User: The target is an RND transporter from Burkholderiales: MKHFTTLIATLVTSAAFAQAGPPATEAEVRKVDKDAGKITLKHGEIKNLDMPAMSMVFQVKDKTLLDKVKPGDKVSFTADKIDGAYTVLSIEPAR
The starting design is an 89-residue minibinder: DDLSPKDLAIAEAYIAAAVEKAKKAKSVAELKKIGVDTVKAFLRKIGRADEVDENVEQFTEQFDEAVEMHGGKMTPKLVEFILVAQLLR

Modelled complex:
């Protein structure tokens, strides 16, 4: 009898992140200003900041993070509000 | 580049005032003027008037891109995000 039970387990079990720090967000690099320690990112929603998708300027305290990115790059980044300023904590090229 | 603690407090007050004005704005153009005027007034208040033109240009670029990304709309909250990014660092 052909009755295959199409019980699609739609349970998306997100891996439990015991991750220190905020969740990663996808973005496209729009502008890099290494001298000022700033980067402009066209980013998706940043949940820990309640920030919708937009293009915005971020501070980058560790300027060496900017050495590995350029305008047009797709990246995954984390950010937080530090001393009142929106600050990139980590940034990596995306695949 | 970095603001003193005193200048940061001034920036926060200017941003708060801009947000209250933005809640009453009736157009995208009015929201943009509120943001531009806030950038100008703050920089002049803290003695950095020579940075006004560059910072107004930067604010305008961010504002216009946000409008484009949001279907020609703008909100007081988005103006606040842009002002914080420009002034609180």
């Amino acid at each position: 009898m052909k009755h295959f039970t199409t019980l699609i387990a739609t349970l998306v079990t997100s891996a439990a992140f015991a991750q220190a720090g905020p969740p990663a967000t996808e973005a496209e690099v729009r502008k890099v200003d290494k001298d000022a320690g700033k980067i402009t990112l066209k980013h998706g929603e940043i949940k820990n900041l309640d920030m919708p998708a937009m293009s915005m300027v971020f501070q980058v305290k560790d300027k060496t993070l900017l050495d590995k990115v350029k305008p047009g790059d797709k990246v995954s980044f984390t950010a937080d509000k530090i001393d009142g300023a929106y600050t990139v904590l980590s940034i990596e090229p995306a695949r | 580049d970095d603001l003193s603690p005193k200048d940061l407090a001034i920036a926060e007050a200017y941003i708060a005032a801009a947000v209250e004005k933005a809640k009453k704005a009736k157009s995208v153009a009015e929201l943009k003027k509120i943001g531009v005027d806030t950038v100008k007034a703050f920089l002049r208040k803290i003695g950095r008037a020579d940075e006004v033109d560059e910072n107004v240009e930067q604010f305008t670029e961010q504002f216009d891109e946000a409008v484009e990304m949001h279907g020609g709309k703008m909100t007081p909250k988005l103006v606040e995000f842009i002002l914080v990014a420009q002034l609180l660092r």
Where do they meet?

Reply: Binder helices 3 and 4 and the tail after them lie against target strands and loops, chiefly Asp50 to Gln59, along with Arg30, Lys38, Lys42, Gly84 and Tyr86. All structures and outcomes here are computed predictions, untested by experiment. Each variant is compared with the template, meaning the best design so far.

User: What is your verdict on swapping binder alanine 85 to tryptophan and leucine 88 to tyrosine?

Reply: Very unfavourable; predicted binding drops sharply. In the template, Ala85 on helix 4 rests against target Met56, and Leu88 in the tail against target Gly84. The variant cannot be placed reliably. Crowding is plausible, but neither swap can be blamed alone.

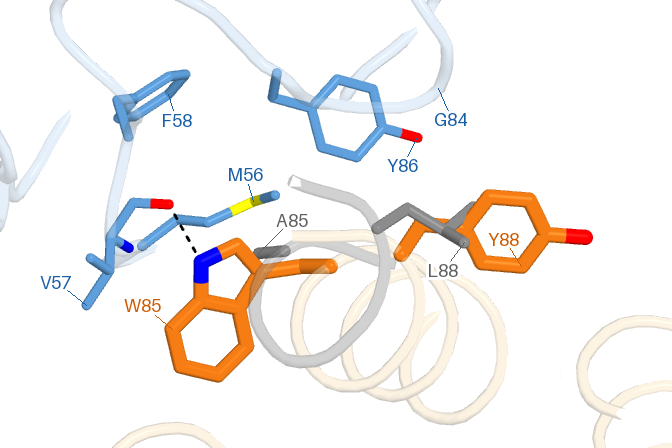
Alanine 85 to tryptophan and leucine 88 to tyrosine near target Met56 and Gly84, with old side chains gray, new ones orange and target residues blue. The close-ups each come from a single predicted structure, whose polar contacts are dashed; a bond that most other predictions lack is treated as absent in the text.

User: Is binding diminished with arginine 89 to asparagine?

Reply: No, predicted binding is about the same, so the template stays. The binder's terminal Arg89 touches target Gln59 but sits near the similarly positive Lys38. Asparagine instead hydrogen-bonds to the target's Val57 backbone, apparently an even trade.

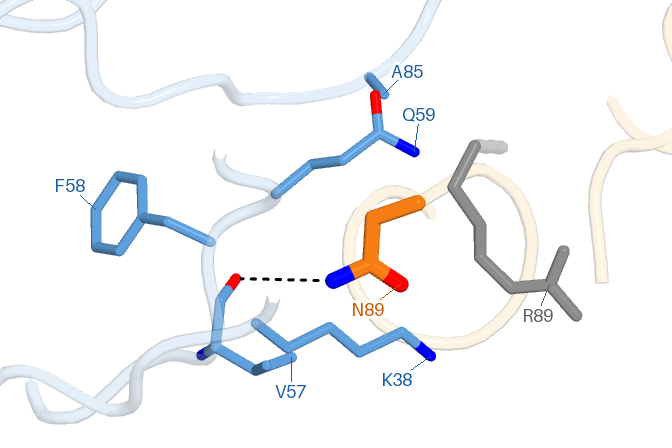
Arginine 89 to asparagine near target Lys38, Val57 and Gln59.

User: How does alanine 85 to glycine compare with the template?

Reply: It is predicted to outperform it by far, and becomes the template. Alanine's contact with target Met56 gives way to glycine's light brush with Val57 and Tyr86, while binder Gln62 gains a hydrogen bond to the Val57 backbone. Glycine usually costs helix stability, but losing the methyl group may let the binder settle closer to the strand.

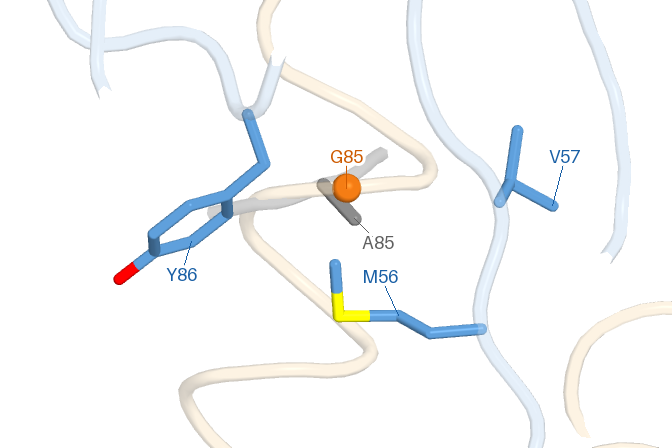
Alanine 85 to glycine near target Met56, Val57 and Tyr86.

User: Would you expect methionine 69 to tryptophan to destabilise the complex?

Reply: Yes, it is likely much less stable. Either side chain on helix 3 lies against target Lys42, Ala53 and Met54, but binder Gln62 now loses its hold on target Met56 and Val57. The rigid ring may push the helix out of position.

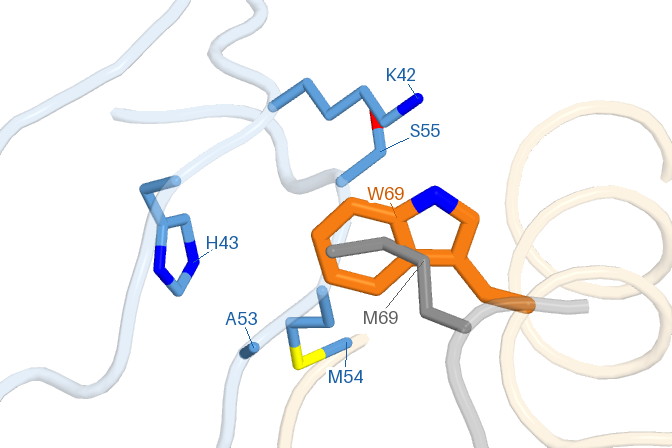
Methionine 69 to tryptophan near target Lys42, Ala53 and Met54.

User: Would the binder bind better or worse after arginine 89 to glutamate?

Reply: Far worse, the predictions say. The like-charge pairing with target Lys38 becomes a hydrogen bond from the binder's backbone, and glutamate reaches target Gln59, Ala85 and Tyr86. However, binder Gln62 loses its Met56 and Val57 contacts, so the rearranged tail may come at the expense of helix 3.

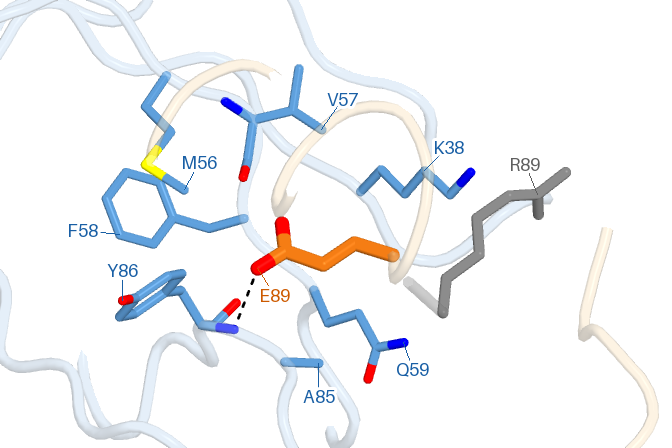
Arginine 89 to glutamate near target Lys38, Gln59 and Tyr86.

User: How do you judge glutamate 65 to asparagine with histidine 70 to methionine?

Reply: Unfavourably; computed binding falls steeply. On the template's helix 3, Glu65 forms salt bridges with target Arg30 and Lys42 and a hydrogen bond to Ser55, while His70 bonds to the target's Ala53 backbone. No dependable arrangement emerges for the variant. Losing these polar links probably matters, though their shares are unknown.

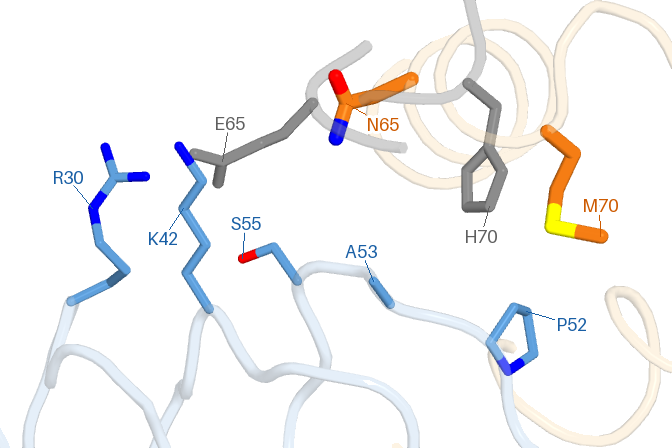
Glutamate 65 to asparagine and histidine 70 to methionine near target Arg30, Lys42 and Ala53.

User: Does glutamate 65 to lysine with leucine 78 to phenylalanine diminish binding?

Reply: Yes, predicted binding is greatly diminished, and the binder's placement is uncertain. Lysine puts positive charge where glutamate pairs with target Arg30 and Lys42. Repulsion is a reasonable guess, but phenylalanine could also disturb helix 4, where Leu78 fits against target Pro52 and Met54.

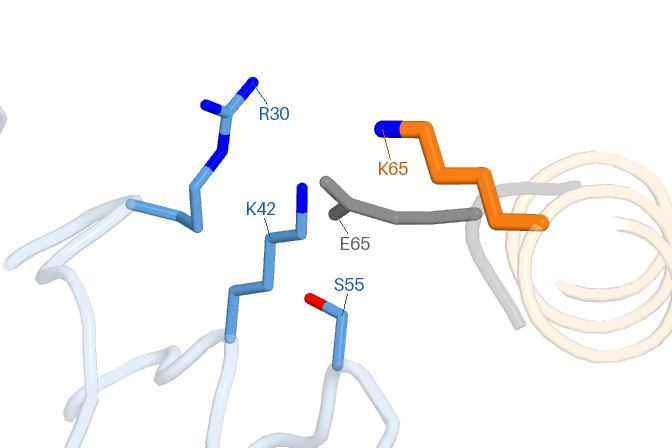
Glutamate 65 to lysine near target Arg30, Lys42 and Ser55.

User: Evaluate glutamine 62 to histidine against the template.

Reply: It probably underperforms. Gln62 on helix 3 lies along target Ser55 and Met56 and bonds to the Val57 backbone, whereas histidine only grazes Thr40, Ser55 and Val57. Its ring seems less able to follow the strand than an amide side chain.

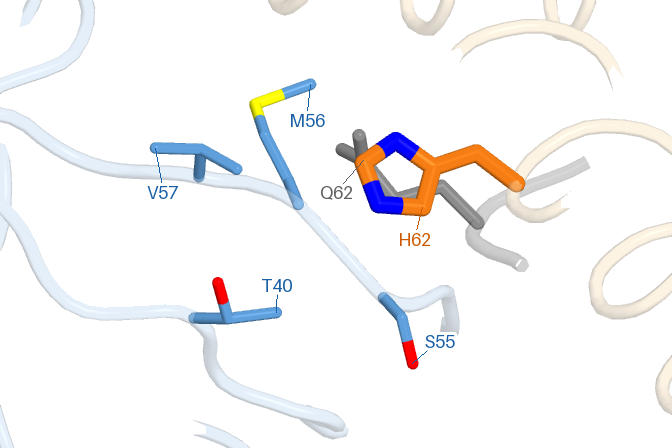
Glutamine 62 to histidine near target Thr40, Ser55, Met56 and Val57.

User: Would glycine 85 to valine destabilise the complex?

Reply: Yes, severe destabilisation is expected. Glycine just skims target Val57 and Tyr86, and with valine no convincing complex emerges. Since even alanine fares much worse than glycine, there is probably no room for a branched side chain.

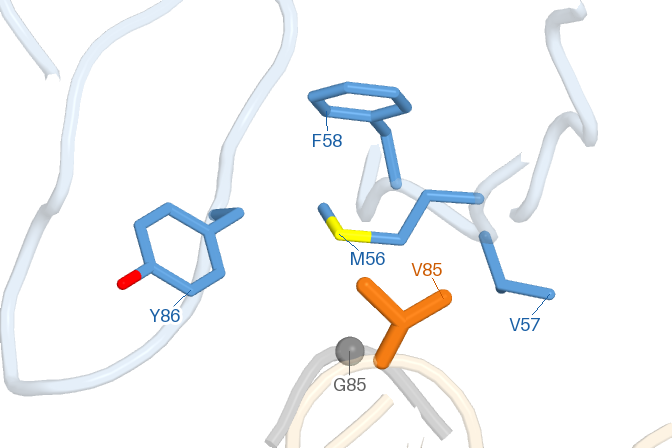
Glycine 85 to valine, laid onto the template's pose, near target Met56, Val57 and Tyr86.

User: Is binding better or worse after phenylalanine 81 to methionine?

Reply: Much worse, as modelled. Phe81 on helix 4 nestles among target Met51, Pro52, Met54 and Tyr86. Methionine misses Met54, and binder Gln62 loses its Met56 and Val57 contacts. A new salt bridge from binder Lys77 to target Asp50 does not compensate. The broad ring appears to fill this hydrophobic patch better.

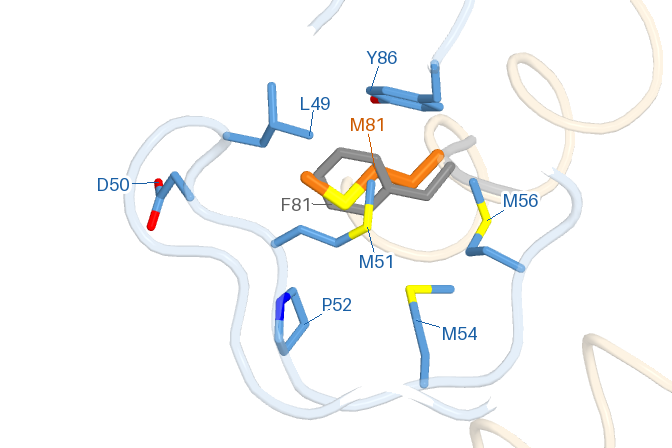
Phenylalanine 81 to methionine near target Met51, Pro52, Met54 and Tyr86.

User: What verdict would you give leucine 78 to arginine?

Reply: Unfavourable; predicted binding goes down. Leucine covers target Pro52 and Met54, while arginine keeps only Pro52. A charged side chain is presumably a poorer partner for this nonpolar surface.

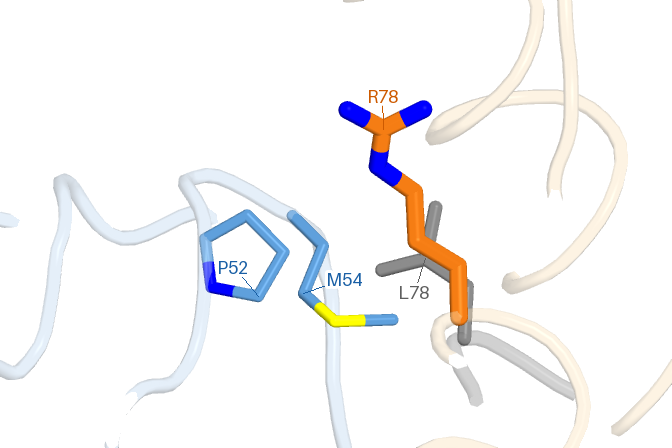
Leucine 78 to arginine near target Pro52 and Met54.

User: Is binding diminished by glutamine 62 to asparagine with arginine 89 to serine?

Reply: No, it is predicted to be greatly enhanced, and both swaps enter the template. Asn62 keeps contact with target Ser55 but gives up Met56 and Val57. Ser89 removes the charge conflict with target Lys38 and bonds to it through the binder's backbone. It also hydrogen-bonds to the target's Val57 backbone and sits against Val57, Phe58 and Gln59. The tail may be taking over at Val57, but neither swap is isolated.

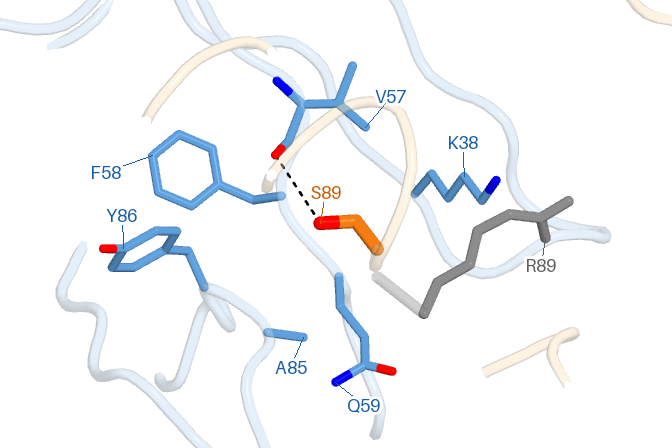
Arginine 89 to serine near target Lys38, Val57, Phe58 and Gln59.

User: How does phenylalanine 81 to isoleucine with serine 89 to glutamine compare?

Reply: It probably falls far short of the template. The swaps replace the ring on the target's hydrophobic patch and the serine beside target Val57, and the resulting placement is too uncertain to read. The methionine variant makes position 81 a suspect, although glutamine may contribute.

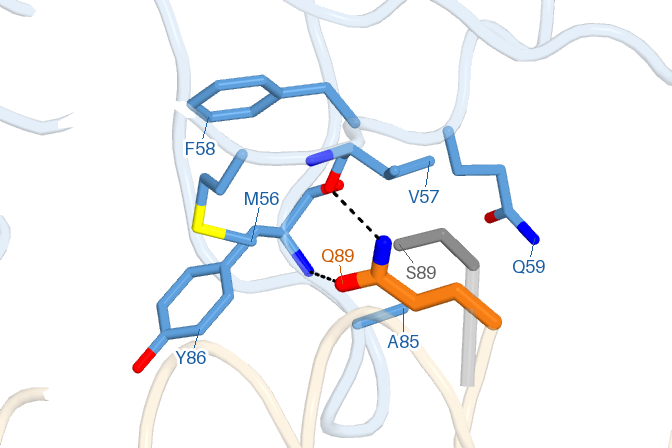
Serine 89 to glutamine near target Val57, Phe58 and Gln59.

User: Would you expect aspartate 2 to alanine with serine 89 to tyrosine to destabilise the complex?

Reply: No, stability likely stays the same, and the template is kept. Binder position 2 has no lasting target contact either way. Tyr89 retains serine's contacts and adds target Ala85 and a bond to the Tyr86 backbone. The terminus seems to accept bulk without profiting from it.

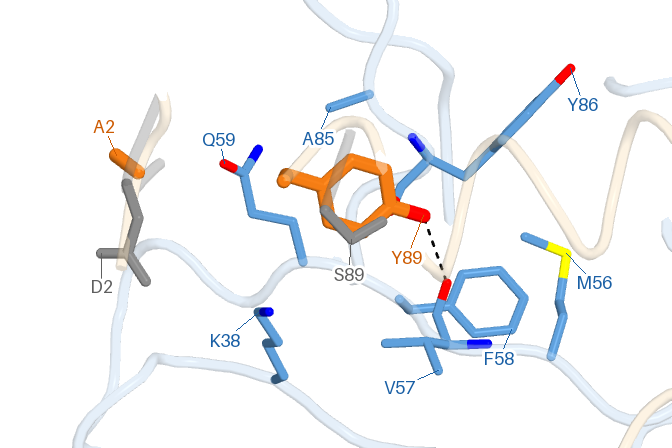
Serine 89 to tyrosine and aspartate 2 to alanine, with target Lys38, Val57, Gln59 and Tyr86.

User: Would binding be better or worse after aspartate 2 to asparagine?

Reply: Neither; it is predicted to be similar, and the swap is not kept. Aspartate makes no steady contact, and asparagine in this loop only brushes target Gln59, probably too lightly to matter.

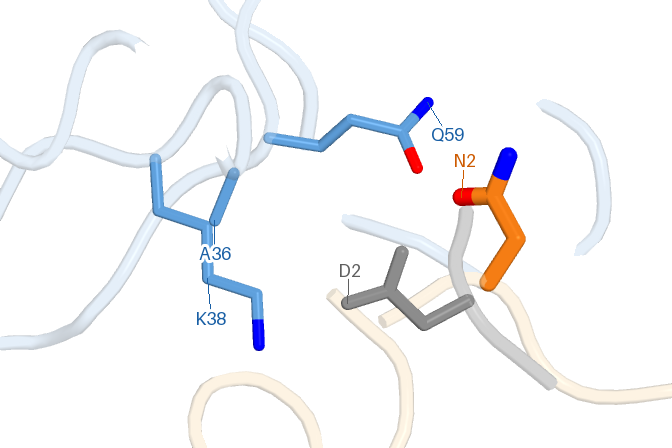
Aspartate 2 to asparagine, with target Ala36, Lys38 and Gln59.

User: What is your verdict on methionine 69 to glutamine?

Reply: Unfavourable; modelled binding declines. Methionine spans target Lys42, Ala53 and Met54, but glutamine holds only Met54. Taken with the tryptophan variant, this suggests that the position suits a flexible, nonpolar side chain of moderate size.

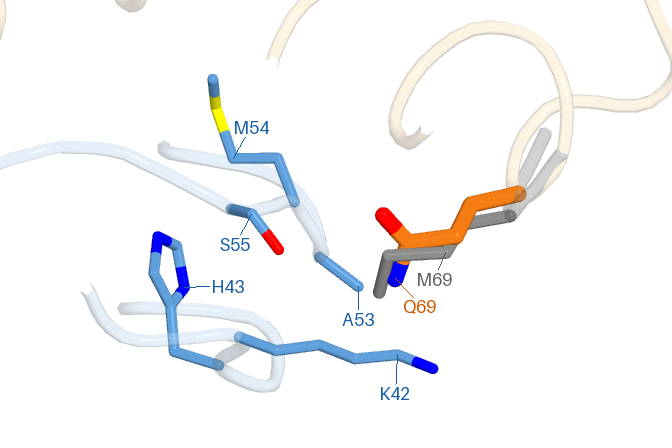
Methionine 69 to glutamine near target Lys42, Ala53 and Met54.

User: Does alanine 66 to threonine diminish binding?

Reply: No, predicted binding is enhanced, and this becomes the template. Ala66 on helix 3 hardly reaches target Met54. Threonine presses against it and hydrogen-bonds to the Ser55 backbone, so its methyl and hydroxyl groups both seem useful. Binder Asn62 also gains a bond to target Ser55 and contact with Met56, although binder Glu65 loses its Lys42 salt bridge and Ser89 lets go of Val57.

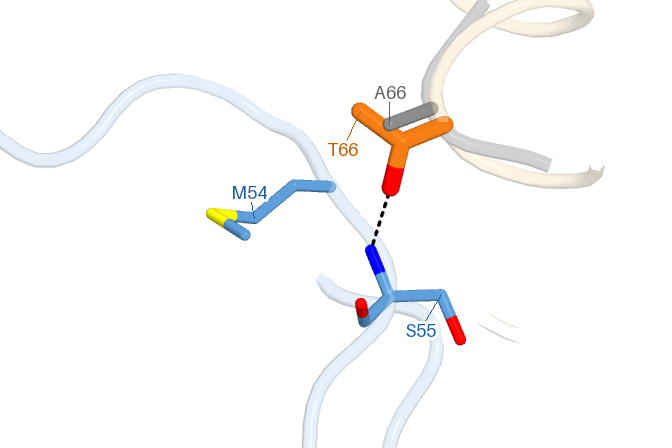
Alanine 66 to threonine near target Met54 and Ser55.

User: Would leucine 88 to serine destabilise the complex?

Reply: No, its stability is likely unchanged, so the template stays. Both residues only skim target Gly84 and Ala85, suggesting a peripheral role. Binder Ser89 gains a backbone hydrogen bond to target Lys38 without evident benefit.

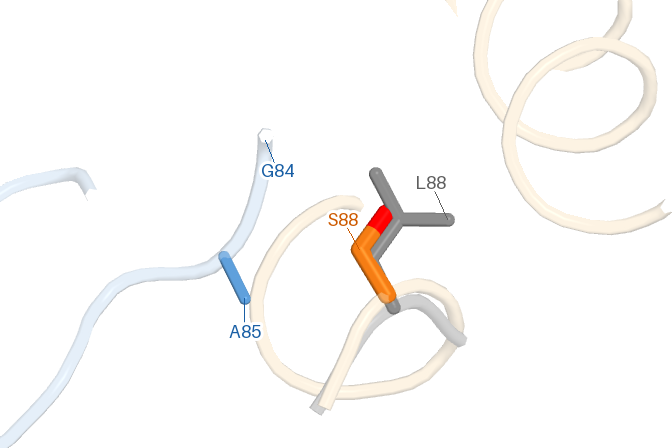
Leucine 88 to serine near target Gly84 and Ala85.

User: Would the binder do better or worse after glutamate 54 to asparagine?

Reply: Neither; similar binding is expected, and the template stands. Binder Glu54 on helix 3 has only a glancing contact with target Lys31, and asparagine has no persistent partner. The bond between binder Ser89 and target Lys38 appears here too, again with no clear gain.

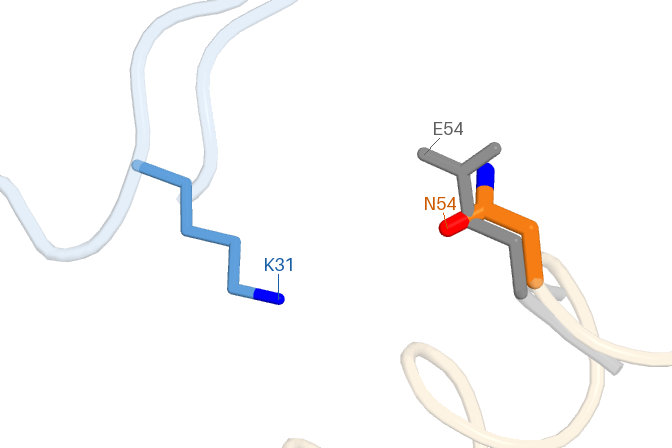
Glutamate 54 to asparagine near target Lys31.

User: Which design is best overall?

Reply: The one combining glutamine 62 to asparagine, alanine 66 to threonine, alanine 85 to glycine and arginine 89 to serine. It is predicted to bind far better than the start, with a confidently modelled interface.
Its sequence is: DDLSPKDLAIAEAYIAAAVEKAKKAKSVAELKKIGVDTVKAFLRKIGRADEVDENVEQFTENFDETVEMHGGKMTPKLVEFILVGQLLS

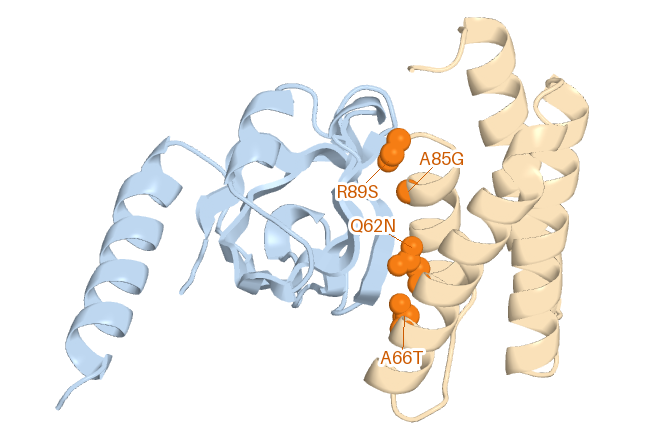
The whole final complex, with the target pale blue, the binder pale orange and side chains that differ from the start as orange spheres.

User: What does this target want from a binder?

Reply: The predictions favour nonpolar cover around target Met54. On the binder, that means aromatic Phe81, aliphatic Leu78 and flexible Met69, supported by Ile82 and by Val84 against target Tyr86, neither of which is varied. They also favour glycine at binder position 85, where space seems tight.

Along helix 3, they favour compact hydrogen-bonding residues facing target Ser55: Thr66, and Asn62, whose gain is seen only together with Ser89. Binder Glu65 pairs with target Arg30, and His70 with the target's Ala53 backbone, though the evidence for keeping them comes from double swaps. At binder position 89, uncharged serine or tyrosine serves, while positions 2, 54 and 88 show little response to the milder swaps.

The predictions argue against adding a side chain at 85, removing the ring at 81, placing arginine at 78, histidine at 62 or glutamate at 89, making 69 bulky or polar, and probably giving up the negative charge at 65.